Substitutions in a minibinder against a Gemmatimonadaceae four helix bundle protein

The starting design is a 66-residue minibinder that lays its second and third helices against a helical, arginine-rich surface of a four helix bundle protein from a Gemmatimonadaceae bacterium. All structures and binding effects described here are computed, not measured.

Target sequence: MHHYQQLDIWRRGLTLSAELHRHARSVRPAWSDRSLLDQITRAATSVPANVAEGALRGTNREFARFLSIAMASAAELHSLLILAGECGLLEVEQAERWCDEAVALRRMAAGLRARANGDRQWRNKQ

Starting design: SSEIEALVAQAEDLVETGDFDEETVPDFYIDIARVEKSGEYSKEEKKIIDALWEIAFSLDDIVQAQ

In silico complex, binder last:
């Protein structure tokens, strides 16, 4: 198992991505709403993908750079989920749960980036 | 809680003095993350924690923009 698979941000990002992909496959939205679901699933997938890529680059500076990308993707996901809830495309309570998770992913990425930028030992404890 | 009050004071100091940088801003949101993880909070306390994160991200944007 690669070490990045032990990171909570990767595991939770993967779980959220899988949930959103399964949801997108399970619904039959109006044609115009399919584009929004596609943007949601792409933004969600980008979070764990960038965590993994940053971790494999081999330097803390590169890891921090990819965590910044993951942060932006989590913020985009949050915005898209709010929109999908406002449009009635998603059930209100489910949209709220997914929004909370997107916010958590952004915060986790910020914390991990800070440790990668300033810390020499965080990897040994994560 | 007293830890949330300490974070609010820290945020006020960073904003009021304008004396923050690429070390003090991450220290701030690492502290927010630690406090958020360590307890269960009322709806009012969660709103304060959310506001602290928004301040932290705003300060981070300033630091990143140089």
């Amino acid at each position: 198992m690669h070490h990045y698979q032990q990171l909570d941000i990767w595991r939770r990002g993967l779980t959220l991505s899988a949930e959103l992909h399964r949801h997108a496959r399970s619904v039959r939205p109006a044609w115009s709403d399919r584009s929004l679901l596609d943007q949601i699933t792409r933004a969600a997938t980008s979070v764990p993908a960038n965590v993994a890529e940053g971790a494999l680059r081999g330097t803390n500076r590169e890891f921090a750079r990819f965590l910044s990308i993951a942060m932006a993707s989590a913020a985009e996901l949050h915005s898209l989920l709010i929109l999908a809830g406002e449009c009635g495309l998603l059930e209100v309570e489910q949209a709220e749960r997914w929004c909370d998770e997107a916010v958590a992913l952004r915060r986790m990425a910020a914390g991990l980036r800070a440790r990668a930028n300033g810390d020499r030992q965080w990897r040994n404890k994560q | 809680s007293s830890e949330i009050e300490a974070l609010v004071a820290q945020a006020e100091d960073l904003v009021e003095t304008g004396d923050f940088d690429e070390e003090t801003v991450p220290d701030f949101y690492i502290d927010i993350a630690r406090v958020e993880k360590s307890g269960e909070y009322s709806k009012e306390e969660k709103k304060i924690i959310d506001a602290l994160w928004e301040i932290a991200f705003s300060l981070d944007d300033i630091v990143q923009a140089q």

The binder's P26, Y29 and I30 gather around target A114, while its W53 and F57 lie against target R107. Binder E36 and D50 form salt bridges with R107, and binder D60 forms one with target R113. Each trial alters the binder and is compared with the working design, the best so far, which is initially the starting design.

Trial 1. What does F57->H do on helix 3, where the phenylalanine touches target M71, R106, R107 and A110? Prediction: The variant ranks lower, and no reliable bound arrangement emerges. Histidine is smaller and more polar, so it probably makes a poorer partner for methionine, alanine and the hydrocarbon stems of the arginines.

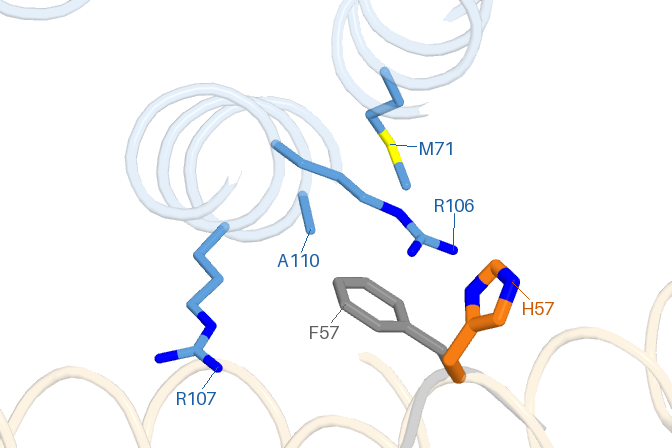
F57->H is overlaid on the earlier pose near target M71, R106, R107 and A110, with the old side chain gray, the new one orange and target residues blue. These views use one predicted model apiece and draw its polar contacts as dashes; a bond that most other predictions lack is treated as absent in the text.

Trial 2. On helix 2, Y29 rests against target A110, G111 and A114 and hydrogen-bonds to R113. How does Y29->W fare? Prediction: It comes out behind, with its placement on the target uncertain. Alanine and glycine let a ring approach the target backbone closely, and the larger indole may not fit that space.

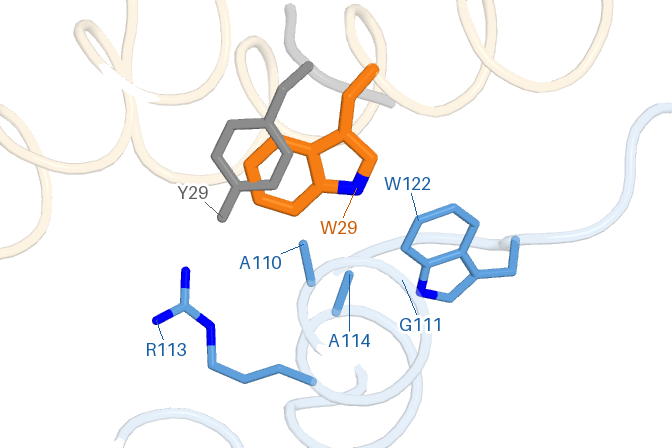
Y29->W is shown with target A110, G111, R113, A114 and W122.

Trial 3. What follows from I30->D/W53->E, which puts acids in place of the isoleucine touching target A114 and the tryptophan lying along target R107? Prediction: Computed binding goes down, and the complex is poorly defined. Negative charge may not make up for lost nonpolar contact, even on a basic surface, though either substitution could be responsible.

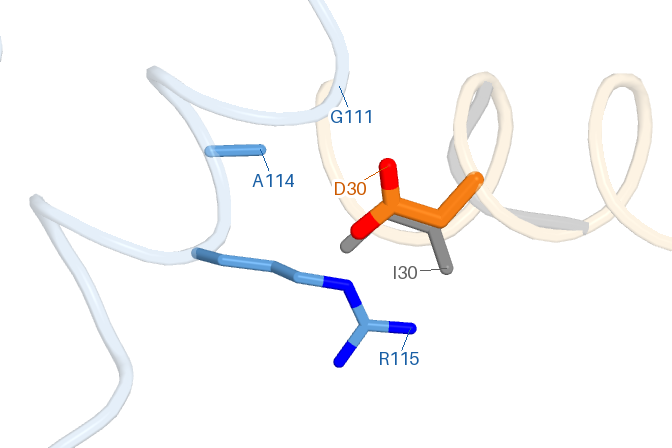
I30->D is overlaid on the earlier pose near target G111, A114 and R115.

Trial 4. Binder P26 touches target A114, and binder E36 pairs with target R107. What is the effect of P26->V/E36->Q? Prediction: The pair is harmful, leaving no dependable model of the interface. Glutamine cannot form the salt bridge, and valine changes the backbone's preferences early in helix 2, but the two effects cannot be separated.

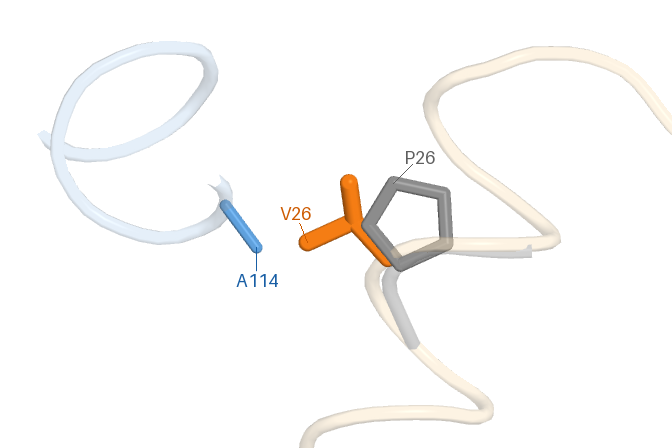
P26->V is overlaid on the earlier pose beside target A114.

Trial 5. How does W53->Q/F57->Y compare, given that both original rings contact target R107 and F57 also reaches M71, R106 and A110? Prediction: It ranks lower and finds no convincing position on the target. Both replacements add polarity, which plausibly weakens this aromatic patch, although neither can be singled out.

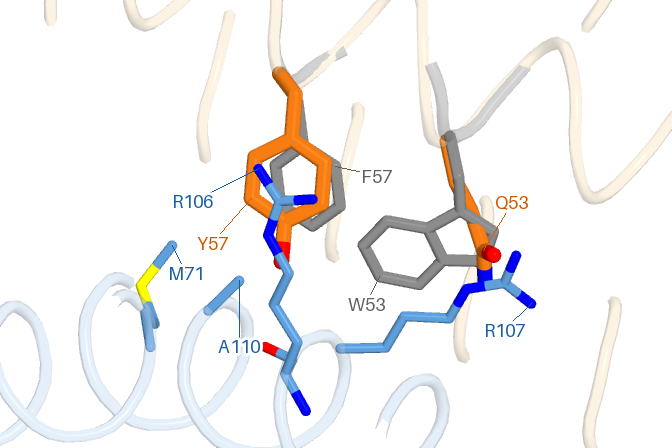
W53->Q/F57->Y is overlaid on the earlier pose near target M71, R106, R107 and A110.

Trial 6. What happens with Y29->R, at the tyrosine that covers target A110, G111 and A114 and bonds to R113? Prediction: Predicted affinity falls, and the binding geometry is unclear. Arginine would bring positive charge near R113 while giving up a ring that probably suits the small residues beneath it.

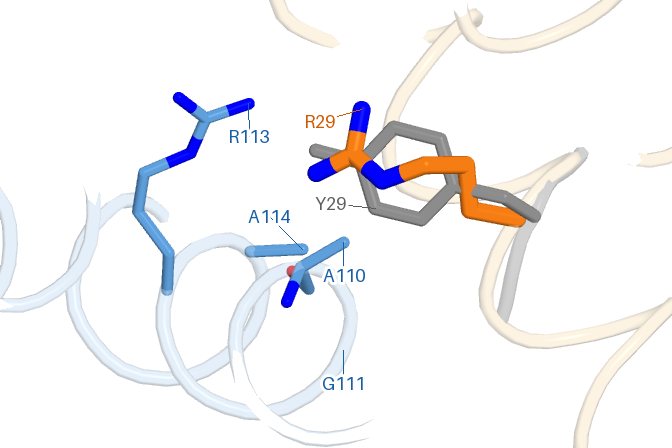
Y29->R is overlaid on the earlier pose near target A110, G111, R113 and A114.

Trial 7. What does E36->R do to a design whose glutamate forms a salt bridge with target R107? Prediction: The variant comes out behind, without a trustworthy bound structure. The likely cause is that an attraction to R107 becomes a repulsion.

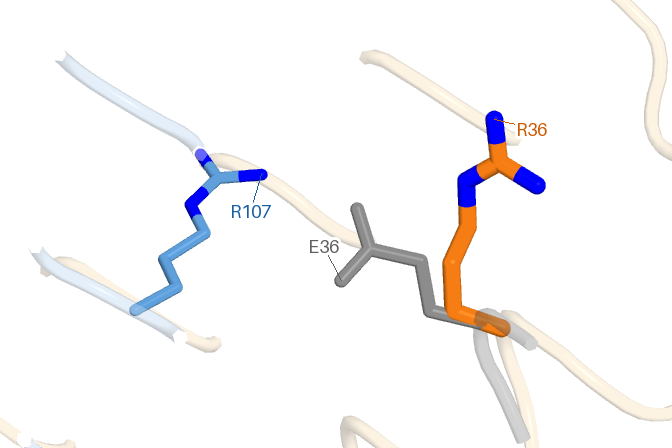
E36->R is overlaid on the earlier pose beside target R107.

Trial 8. How does I30->Y/E36->I fare, replacing both the isoleucine against target A114 and the glutamate paired with target R107? Prediction: Computed binding goes down, and the binder has no settled placement. Every replacement of E36 so far removes its negative charge, which may matter, but the bulkier residue at position 30 could also be the cause.

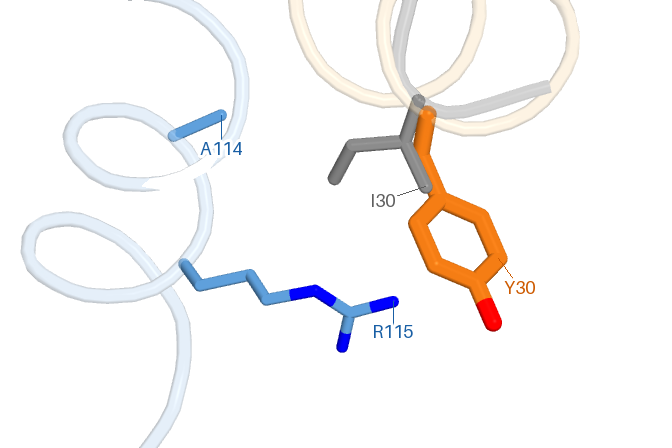
I30->Y is overlaid on the earlier pose near target A114 and R115.

Trial 9. Binder P26 and Y29 both touch target A114, and Y29 also contacts A110, G111 and R113. What comes of P26->D/Y29->K? Prediction: The pair is harmless, ranking about level with the working design, and is not carried forward. D26 keeps the A114 contact and adds a hydrogen bond to target N117, while binder I30 now reaches target R115. K29 loses the ring's contacts and sits near the like charge of R113, so gains and losses may cancel.

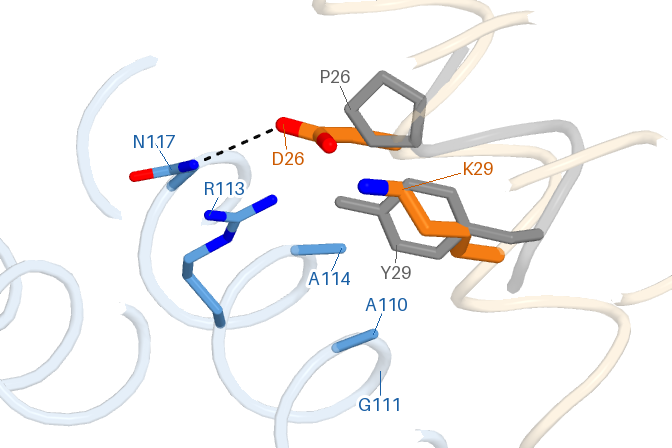
P26->D/Y29->K is shown with target A110, G111, R113, A114 and N117.

Trial 10. What does Y29->K do alone, in place of the tyrosine that meets target A110, G111, R113 and A114? Prediction: It is harmful, and no clear docking is found. As with arginine, positive charge near R113 is a likely liability. Since trial 9 differs only by P26->D, the aspartate appears to offset the lysine's cost there.

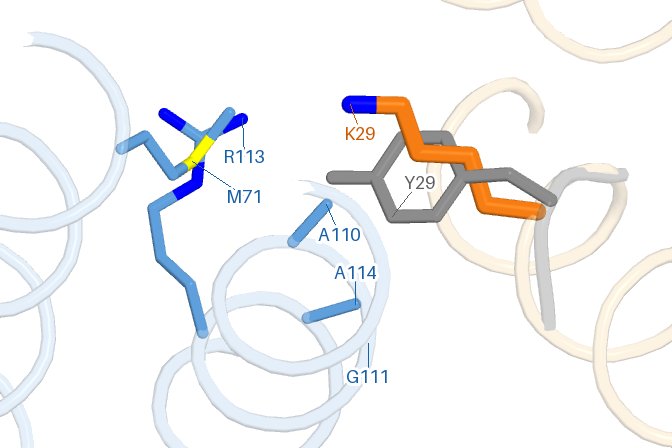
Y29->K is overlaid on the earlier pose near target M71, A110, G111, R113 and A114.

Trial 11. And I30->Y by itself, where the isoleucine rests on target A114? Prediction: This ranks lower, with the interface left in doubt. Tyrosine may be too bulky or too polar for this spot. The loss in trial 8 therefore cannot be pinned on the substitution at E36.

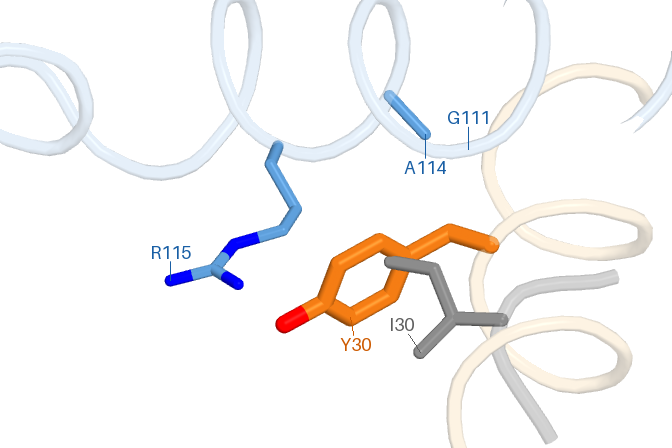
I30->Y is shown with target G111, A114 and R115.

Trial 12. V15, on binder helix 1, has no consistent contact with the target, while W53 lies along target R107. What is the effect of V15->I/W53->Y? Prediction: Predicted affinity falls, and the model gives no firm bound arrangement. Tyrosine may cover the arginine less well than tryptophan does, or isoleucine may disturb the binder's own fold.

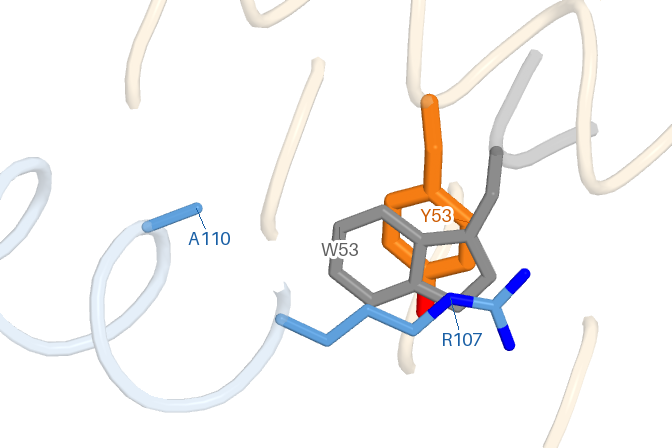
W53->Y is shown with target R107 and A110.

Trial 13. How does Y29->F fare, keeping the ring that meets target A110, G111 and A114 but removing the hydroxyl from a residue that hydrogen-bonds to R113? Prediction: It comes out far ahead and becomes the working design. F29 retains only the A110 contact, and binder I30 gains one with target R115. These contacts do not explain so large a gain. Given the results for tryptophan, arginine and lysine, a compact nonpolar ring may simply seat best here.

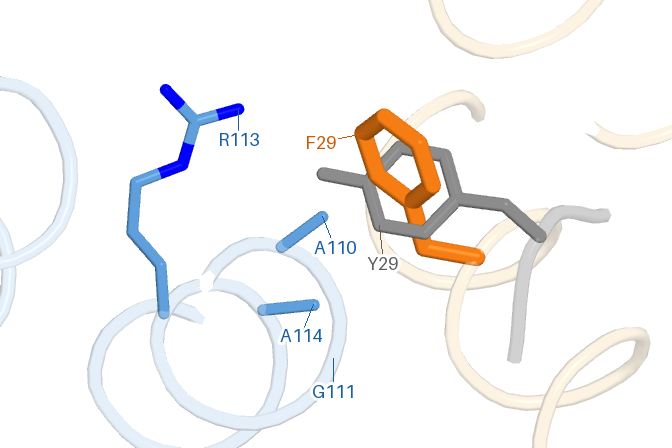
Y29->F is shown with target A110, G111, R113 and A114.

Trial 14. What does R34->E do at a helix 2 position with no lasting target contact? Prediction: Computed binding goes up, and the substitution joins F29 in the working design. E34 forms a salt bridge with target R115. Swapping a positive charge for a negative one probably also suits this basic surface more generally.

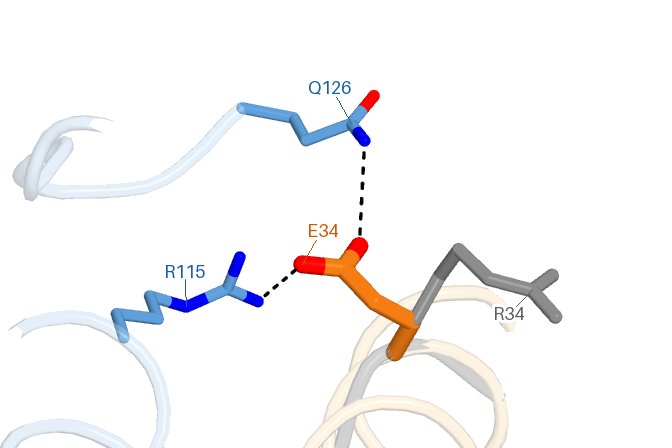
R34->E is shown with target R115 and Q126.

Trial 15. Binder T24 makes no regular contact with the target, and P26 touches target A114. What follows from T24->S/P26->D? Prediction: Predicted affinity rises sharply, and both substitutions enter the working design. S24 also stays clear of the target. D26 keeps the A114 contact and hydrogen-bonds to target N117, while binder E23 gains a salt bridge with target K125, in a loop. Trials 9 and 10 suggest that the aspartate contributes, but its share here is not isolated from the serine's.

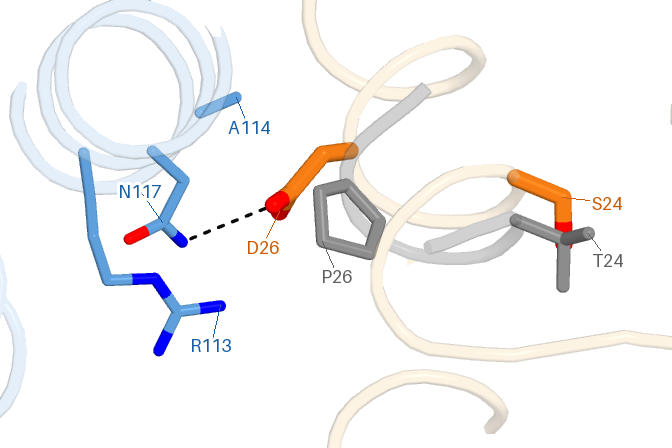
T24->S/P26->D is shown with target R113, A114 and N117.

Trial 16. How does F57->W compare at the ring that touches target M71, R106, R107 and A110? Prediction: The variant ranks lower. W57 reaches the same target residues, so the contacts offer no explanation. The larger ring may fit them less comfortably.

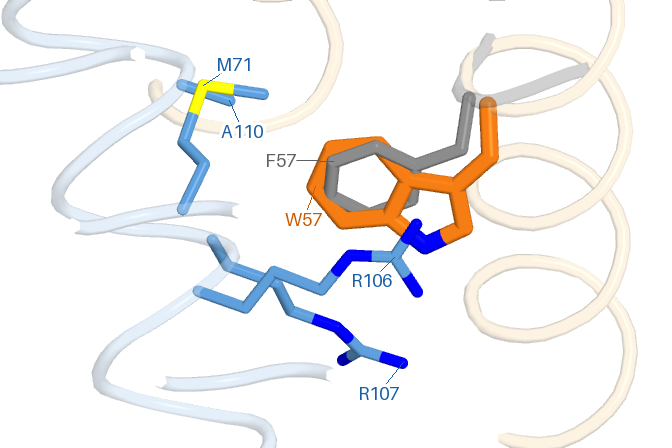
F57->W is shown with target M71, R106, R107 and A110.

Trial 17. What about F57->K, at that same site among target M71, R106, R107 and A110? Prediction: Computed binding goes down steeply. K57 touches only R106, close to its positive charge. Binder D26 and E54 gain salt bridges with target R113 and R106 respectively, but those from binder E23 to K125 and from E36 to R107 disappear. Losing the nonpolar anchor and adding a like charge probably shifts the whole interface.

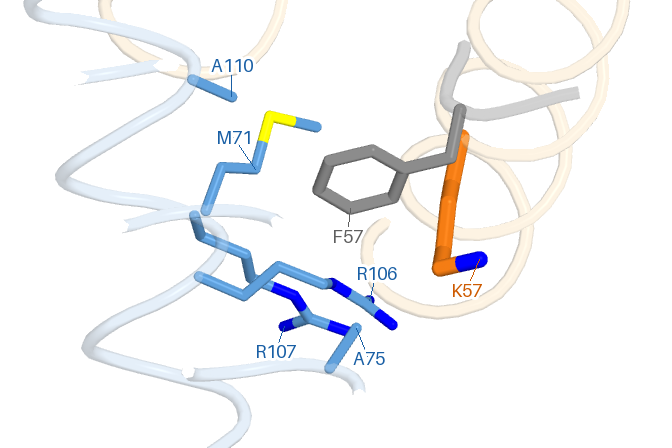
F57->K is shown with target M71, A75, R106, R107 and A110.

The best design overall is the one from trial 15, carrying T24->S/P26->D/Y29->F/R34->E. It comes out far ahead of the start in the prediction, and its interface is modelled with confidence.

Final design: SSEIEALVAQAEDLVETGDFDEESVDDFFIDIAEVEKSGEYSKEEKKIIDALWEIAFSLDDIVQAQ

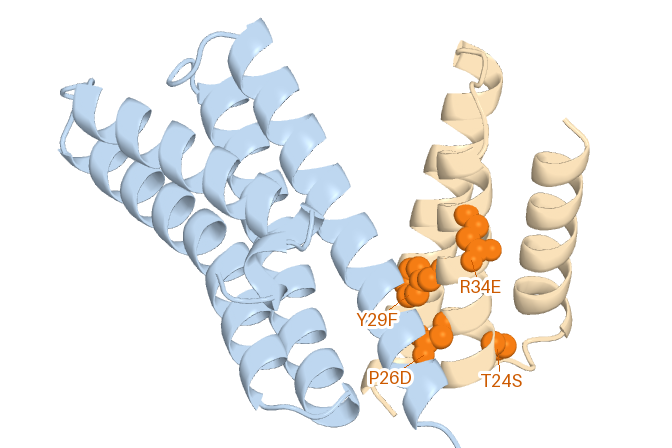
The final complex is shown with the target pale blue, the binder pale orange and the side chains that differ from the start as orange spheres.

For this target, the predictions favor a nonpolar center surrounded by acids. The center calls for phenylalanine at binder position 57, against target M71, R106, R107 and A110, and another at 29, against A110. Isoleucine at 30 suits target A114 and R115. Tryptophan at 53, along R107, is worth keeping, although it is only ever replaced alongside another residue.

Around this center, binder E36 and D50 pair with target R107, D60 with R113 and E23 with K125, while D26 hydrogen-bonds to N117. Of these, E23, D50 and D60 are never varied. Glutamate is also favored over arginine at 34, though its salt bridge with R115 is not among the final model's contacts.

The predictions argue against positive charge at binder positions 29, 34, 36 and 57, against tryptophan at 29 or 57, against histidine at 57 and against tyrosine at 30. They also prefer phenylalanine to tyrosine at 29 despite the lost hydrogen bond, which suggests that close nonpolar fit matters most at the center and that charge pairing belongs around it.